Interviewer: A tryptophan on a helix marks the site on our target, the UPF0102 protein CSV91_03480 from Collinsella. The binder is a nanobody, numbered sequentially along its chain rather than by an antibody scheme.

The target sequence is: MSAASKKSKTQQLKERWENGELDCGVMTPEFIKGLSPRELGMLGELITIDYFNERGYTLLEQGYRCTEGEADLVLLDELDDVVVMAEVKTRRVALDCNTRVFPEEAVDAQKQRRYRRIASCYLMEHYPLKAIRFDAVGVTIRGGHIAEIEHQYNAFDWQVS

The starting nanobody is: QVQLVESGGALVQPGGSLRLSCAASGFTVSSYNMRWYRQAPGKEREWVAYILRIGGYPSYEDSVKGRFTISRDDARNTVYLQMNSLKPEDTAVYYCAKTAFSPRGSEVDSWGQGTQVTVSS

This is the structural model for those sequences.
Amino acid sequence: MSAASKKSKTQQLKERWENGELDCGVMTPEFIKGLSPRELGMLGELITIDYFNERGYTLLEQGYRCTEGEADLVLLDELDDVVVMAEVKTRRVALDCNTRVFPEEAVDAQKQRRYRRIASCYLMEHYPLKAIRFDAVGVTIRGGHIAEIEHQYNAFDWQVS
Amino acid sequence: QVQLVESGGALVQPGGSLRLSCAASGFTVSSYNMRWYRQAPGKEREWVAYILRIGGYPSYEDSVKGRFTISRDDARNTVYLQMNSLKPEDTAVYYCAKTAFSPRGSEVDSWGQGTQVTVSS
């Protein structure tokens, strides 16, 4: 007897999002507060995919994995014809919190080197692609159904040396 | 069954204002990205504005930016387009559109029948 692989809570959340089941009546402050860190991360990625899609990007991969690690989103910028790896950081704040949107945290050199190795894996799999742009996205969910997005275009350079 | 019904189109003088409504049934507007398009006679349908299902970041085609505002009333399941400082070039049939998720992004999957806006003296 096969046990059907149970869908993770993050996959369940994604399916509800894709099926239009996460409306403003469902996405209350209590719902957001109750999300696990992984679920919150998934929601932030889903919001970011919407953001990019409406701006002319096409999603290529969500959760690209290779021996060097994982990348949150891989997208094609259709206007510039460039492949983008985007890191998404998501946080939630209370409805009554008057927190300013913070600048994106700098990606330190160690993390940049890791991302370059991950990007190299992707490039090797997708000949003749020669370069990848790196973006960073901060998503702040205030209360329930309101998101604040901070998108840093080209957050660090692809370095050949 | 999904339906989108636009209303509010009218004949208006240059510099005037109109508010278009898009009443939705068969789905909840806060579950999907919603868009306005317009089509002038003899031209292709063009995007005008969108509003993400997660509110707070509407966007607009350059020629209407600062003059048009898209909004949503979740209680009435209705999307609006407030059009100010209207110009003759805004003359078109205006369409409301619902998107749906696809593996590569979101695409329009439903259109309304449209409402005519005419700007002339």

How do they meet?

Designer: Every structure and binding change here comes from a computational model assessing predicted interfaces, with nothing measured. The binder's CDR2 reaches that tryptophan, W17, along with the target helix carrying D50 and E54 and the strand carrying A147 and I149. CDR1 follows the target loop from G20 to C24, and CDR3 reaches target E18, T58 and L59.

Interviewer: Does Y57->F/G105->Y tend to improve or spoil binding? Binder Y57 in CDR2 rests on target E148 and I149, hydrogen bonding to the latter's backbone, while G105 in CDR3 grazes target N53.

Designer: It is predicted to spoil it badly. F57 lies against target Y51 and I149 without the hydrogen bond. Y105 meets target N53, G56 and E78 and bonds backbone to backbone with the target's own Y57. The added contacts don't rescue the pair, and this candidate alone can't divide the blame.

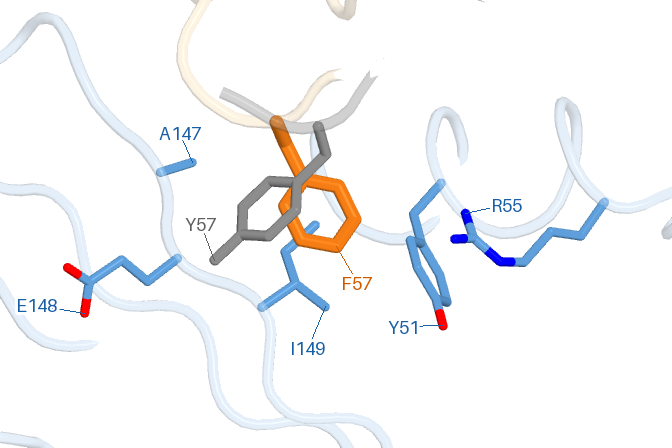
Y57->F near target Y51, E148 and I149, with the old side chain gray, the new one orange and target residues blue. The close-ups each come from a single predicted structure, whose polar contacts are dashed; the discussion ignores those that don't recur across predictions.

Interviewer: R53 in CDR2 lies against target W17, hydrogen bonds to its backbone and forms a salt bridge with target D50. Could R53->L cost the binder some grip?

Designer: Yes, the predicted grip loosens greatly, and no reliable pose emerges. Leucine is shorter and uncharged, so it probably can't link the tryptophan and the acid as arginine does.

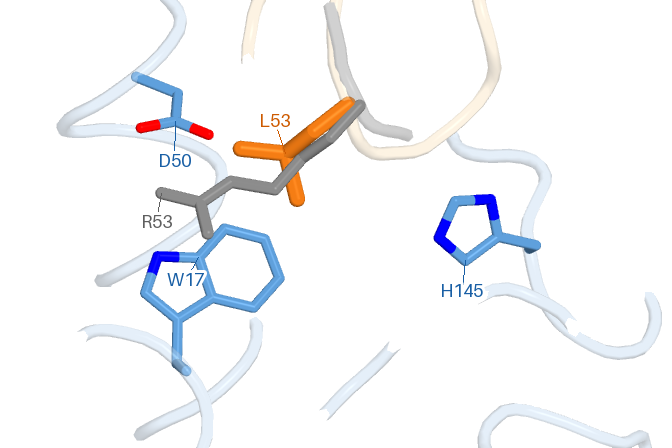
R53->L laid onto the earlier pose, beside target W17, D50 and H145.

Interviewer: In CDR3, G105 brushes target N53 and S106 hydrogen bonds to target E54. How does G105->H/S106->R affect the thermodynamic favourability of binding?

Designer: It goes down in the model. H105 settles against target N53 and binder F101 gains target W17, but R106 only skims N53. Losing the serine's hydrogen bond may contribute, though neither replacement is isolated.

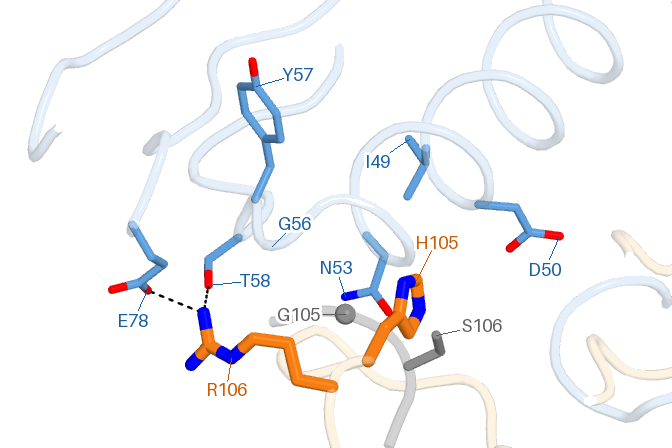
G105->H/S106->R near target D50 and N53, with the old binder laid onto the new pose.

Interviewer: G55 in CDR2 bonds backbone to backbone with target H145. Assess whether G55->D damages binding.

Designer: It does; predicted binding suffers severely, and the binder can't be placed with confidence. A plausible reason is the cost of burying a charge near the target's nonpolar I47 and A147.

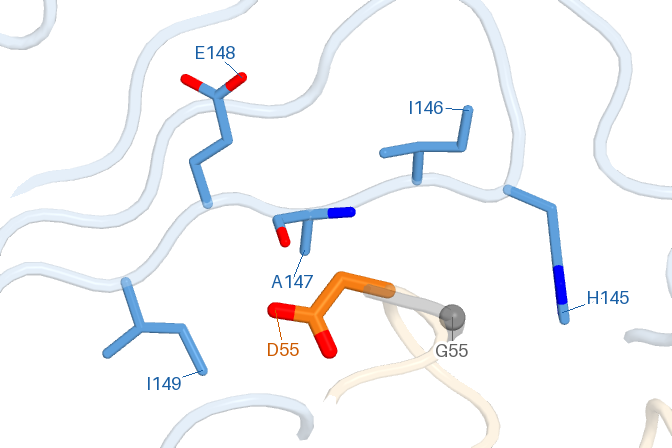
G55->D laid onto the earlier pose, beside target H145 through I149.

Interviewer: Before I put G55->P/R104->G on the order sheet, does it hurt binding? Binder G55 has that bond to target H145, while R104 in CDR3 leans on target T58 and shares a backbone hydrogen bond with L59.

Designer: Yes, binding is expected to suffer, so the starting design stays. P55 touches target I146 and A147, while G104 hardly reaches T58 and L59. Both backbone bonds disappear, and either loss could matter. Proline has no amide hydrogen to donate, and glycine may loosen CDR3.

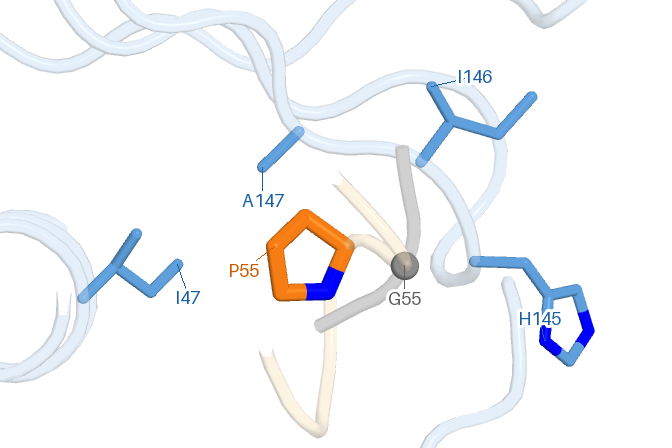
G55->P beside target I47, H145, I146 and A147.

Interviewer: Y50 in CDR2 presses on target E54 and hydrogen bonds to target R55. Tell me if Y50->G compromises binding.

Designer: It doesn't; it strengthens predicted binding, making this the best design so far. G50 scarcely meets E54, but binder S106 now hydrogen bonds to target D50 and, through its backbone, N53. Binder N33 loses its bond to E54, and binder I54 leaves W17. Removing the bulky ring may let the nanobody settle differently against the helix.

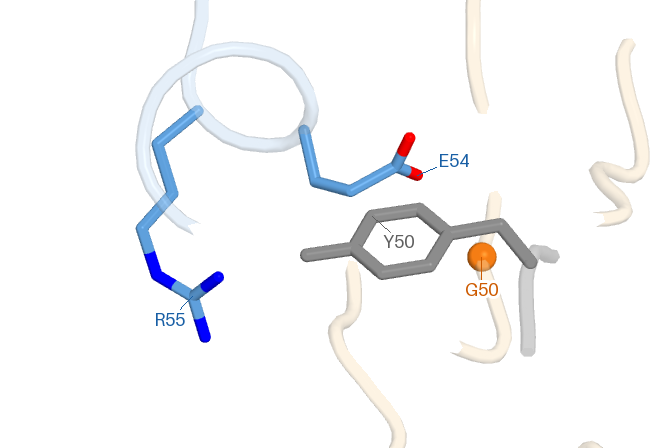
Y50->G beside target E54 and R55.

Interviewer: With Y50->G carried forward, does S106->G tend to improve or spoil binding? That serine now bonds to target D50 and N53.

Designer: It tends to spoil it, by prediction. G106 keeps only a glancing contact with N53, and binder R104 loses its backbone bond to target L59. The small hydroxyl side chain probably both engages the helix and steadies CDR3.

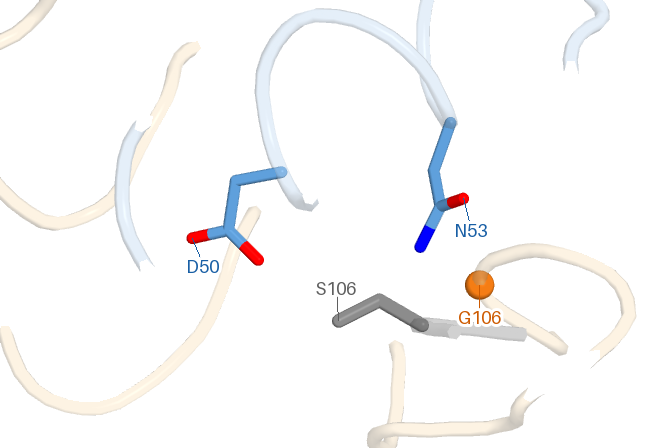
S106->G beside target D50 and N53.

Interviewer: Binder Y57 now sits against target Y51 and I149. Could Y57->F by itself cost some grip?

Designer: Yes, the modelled grip loosens sharply. F57 touches the same residues, and binder I54 even regains target W17, so the contacts don't explain the drop. It does suggest that this replacement contributed to the earlier loss alongside G105->Y.

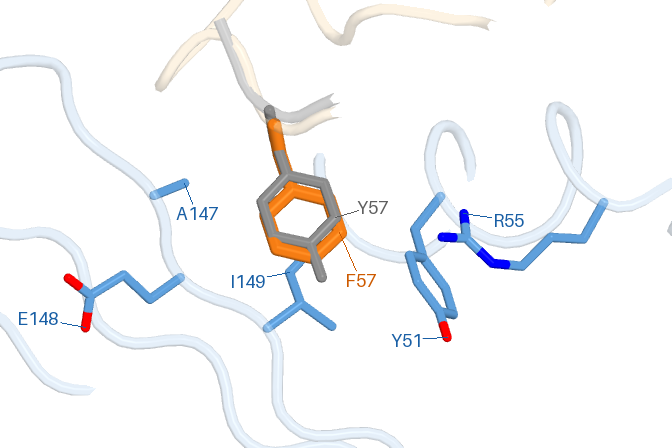
Y57->F beside target Y51, R55 and I149.

Interviewer: From that same tyrosine on target Y51 and I149, how does Y57->M affect the favourability of binding?

Designer: The computed favourability goes up, and this becomes the best design so far. M57 rests on I149, while binder L52 gains target Y51 and binder I54 regains W17. A flexible nonpolar chain may fit this strand better than either aromatic ring.

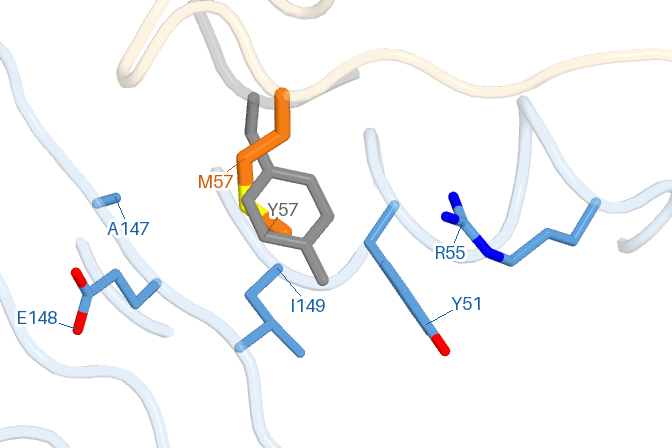
Y57->M beside target Y51, A147 and I149.

Interviewer: We now carry Y50->G/Y57->M. R35 in CDR1 forms a salt bridge with target E54. Assess whether R35->Y damages binding.

Designer: It does; binding suffers heavily in the prediction, with no dependable pose. Tyrosine supplies no positive charge, which probably deprives that acid of its partner.

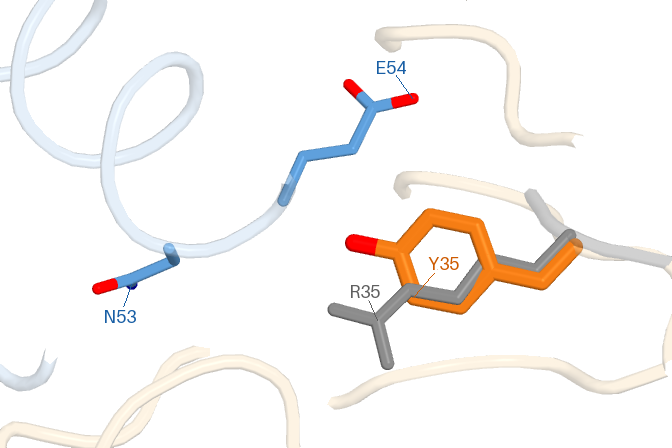
R35->Y beside target N53 and E54.

Interviewer: Before I order R35->K, at that same salt bridge to target E54, does it hurt binding?

Designer: Yes, predicted binding suffers, though less than with tyrosine. K35 keeps the bridge, but binder N33 loses contact with target D50, binder I54 leaves M27, and binder R104 loses its bond to L59. Arginine's reach and broad charged end seem to matter beyond charge alone.

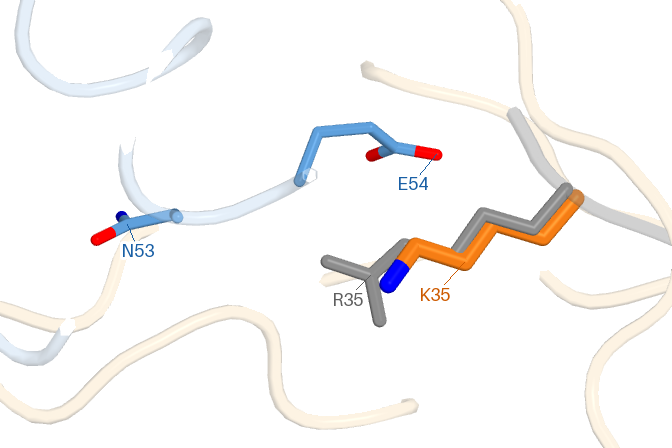
R35->K beside target N53 and E54.

Interviewer: Binder M57 rests on target I149. Tell me if M57->L compromises binding.

Designer: No, modelled binding is intact and about the same, so methionine stays. L57 also rests on I149, suggesting that either nonaromatic, hydrophobic chain suits this spot.

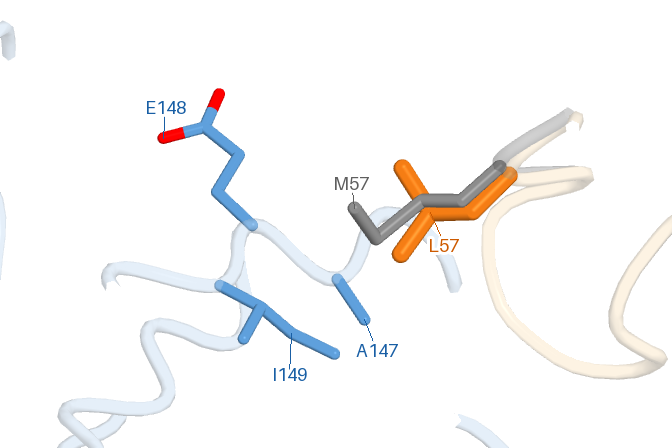
M57->L beside target A147, E148 and I149.

Interviewer: In CDR2, L52 lies across target D50, Y51 and E54, and G55 has its backbone bond to target H145. Does L52->I/G55->I tend to improve or spoil binding?

Designer: It is predicted to improve it, and both join the best design so far. I52 keeps the same partners, while I55 trades the hydrogen bond for contact with target I47 and A147. Binder I54 shifts from those residues to target L22 and D23, binder S31 bonds to the L22 backbone, and framework D74 leaves target C24. Better coverage of nonpolar surface is a likely reason, but neither replacement can take the credit alone.

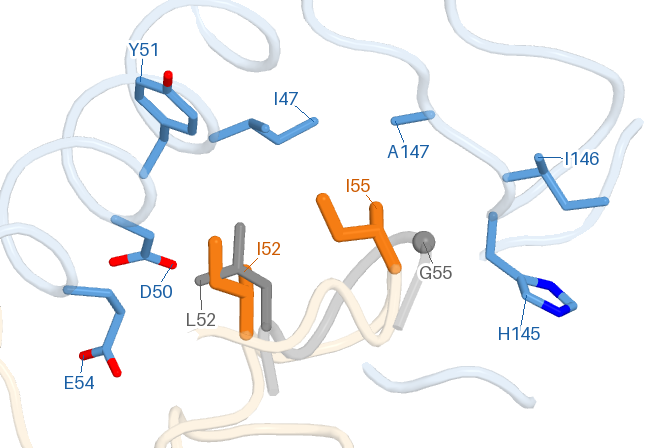
L52->I/G55->I beside target I47, D50, Y51, E54 and A147.

Interviewer: Binder R53 still holds target W17 and D50. Could R53->Y cost this design some grip?

Designer: Yes, the expected grip loosens drastically, and no trustworthy pose remains. An aromatic ring apparently can't stand in for arginine any more than leucine can, probably because both forfeit the salt bridge.

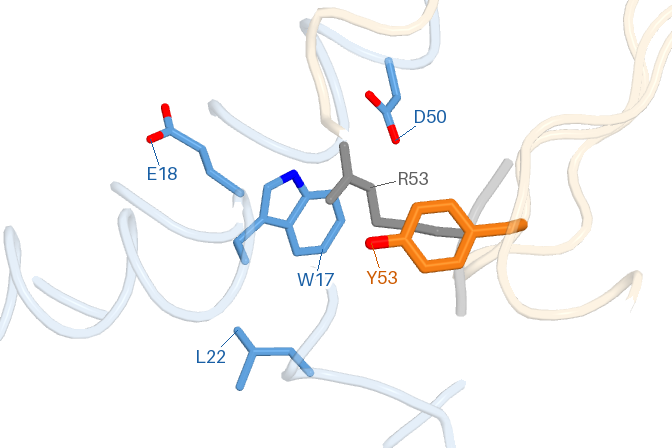
R53->Y beside target W17, E18, L22 and D50.

Interviewer: A100 in CDR3 has no consistent contact with the target. How does A100->S affect the favourability of binding?

Designer: It is essentially unaffected in the model, and alanine stays. Serine makes no lasting contact either, so its hydroxyl presumably adds little.

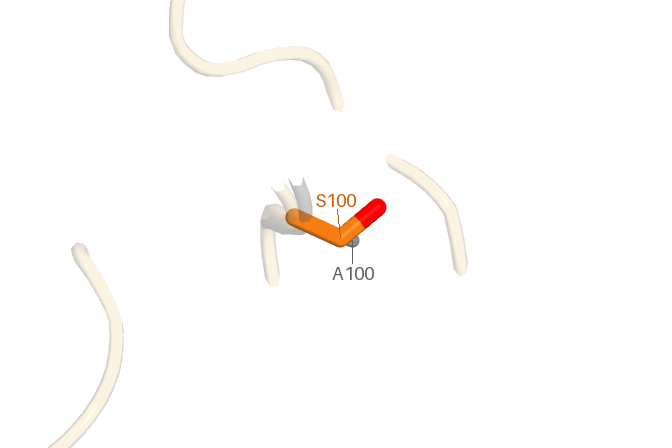
A100->S, with no target residue close enough to draw.

Interviewer: P103 in CDR3 just brushes target L59. Assess whether P103->L damages binding.

Designer: It does; computed binding suffers. L103 reaches target K14, E18, L59 and Q62, but only faintly. Those contacts may not repay the loss of proline's hold on the loop's shape.

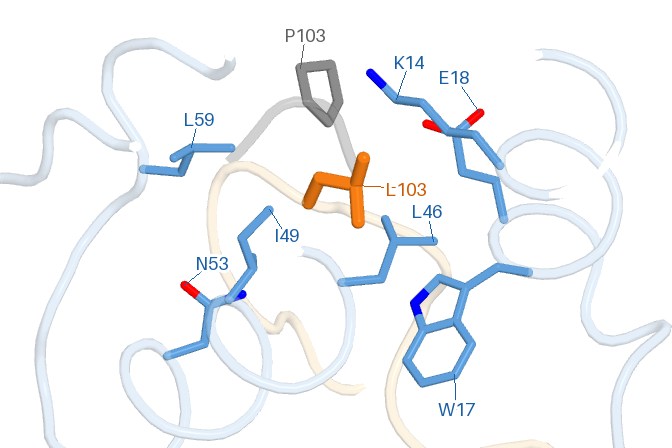
P103->L near target K14, E18 and L59, with the old binder laid onto the new pose.

Interviewer: Binder G50 only grazes target E54. Before G50->A goes on the order sheet, does it hurt binding?

Designer: No, it's predicted to be essentially neutral, so glycine stays. A50 sits against E54, and binder N33 and S59 gain hydrogen bonds to that residue, while binder I52 loses touch with it. There seems to be room for a methyl group, without a net benefit.

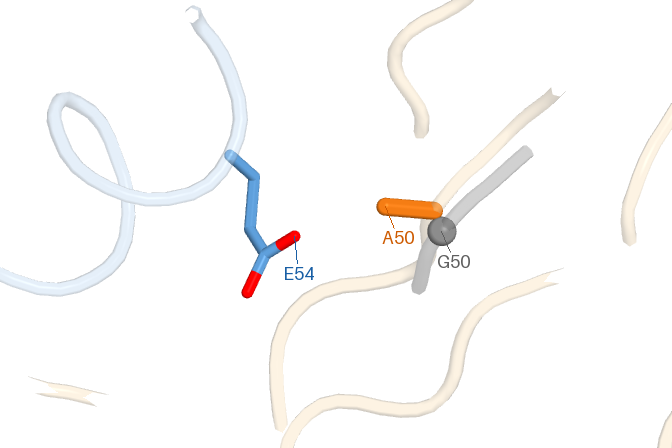
G50->A beside target E54.

Interviewer: Which design is best overall?

Designer: The one carrying Y50->G/L52->I/G55->I/Y57->M, all in CDR2. Its predicted binding is far better than the starting nanobody's, and its interface is modelled with confidence.

Its sequence is: QVQLVESGGALVQPGGSLRLSCAASGFTVSSYNMRWYRQAPGKEREWVAGIIRIIGMPSYEDSVKGRFTISRDDARNTVYLQMNSLKPEDTAVYYCAKTAFSPRGSEVDSWGQGTQVTVSS

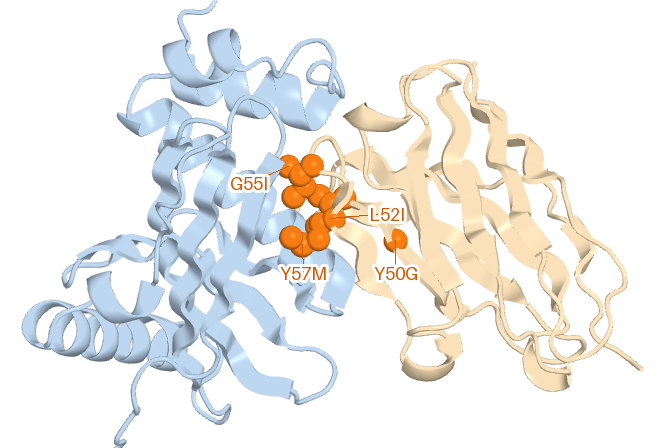
The final complex, with the target pale blue, the binder pale orange and side chains that differ from the start as orange spheres.

Interviewer: What does this target want from a binder?

Designer: The predictions favor arginines facing the acidic helix: binder R35 for target E54, and binder R53 for target D50 and W17. In CDR3 they favor serine at 106 for hydrogen bonding and proline at 103, probably for shape.

Around those anchors, they favor a tiny residue at binder position 50 and nonaromatic, hydrophobic chains nearby. That means isoleucines at 52 and 55, supported only as a pair, and methionine or leucine at 57 against target I149.

They disfavor replacing either arginine, even with lysine at 35, as well as aspartate at 55 and phenylalanine at 57. Extra contacts alone are a poor guide, since the bulkier CDR3 candidates touch new target residues yet are predicted to bind less well.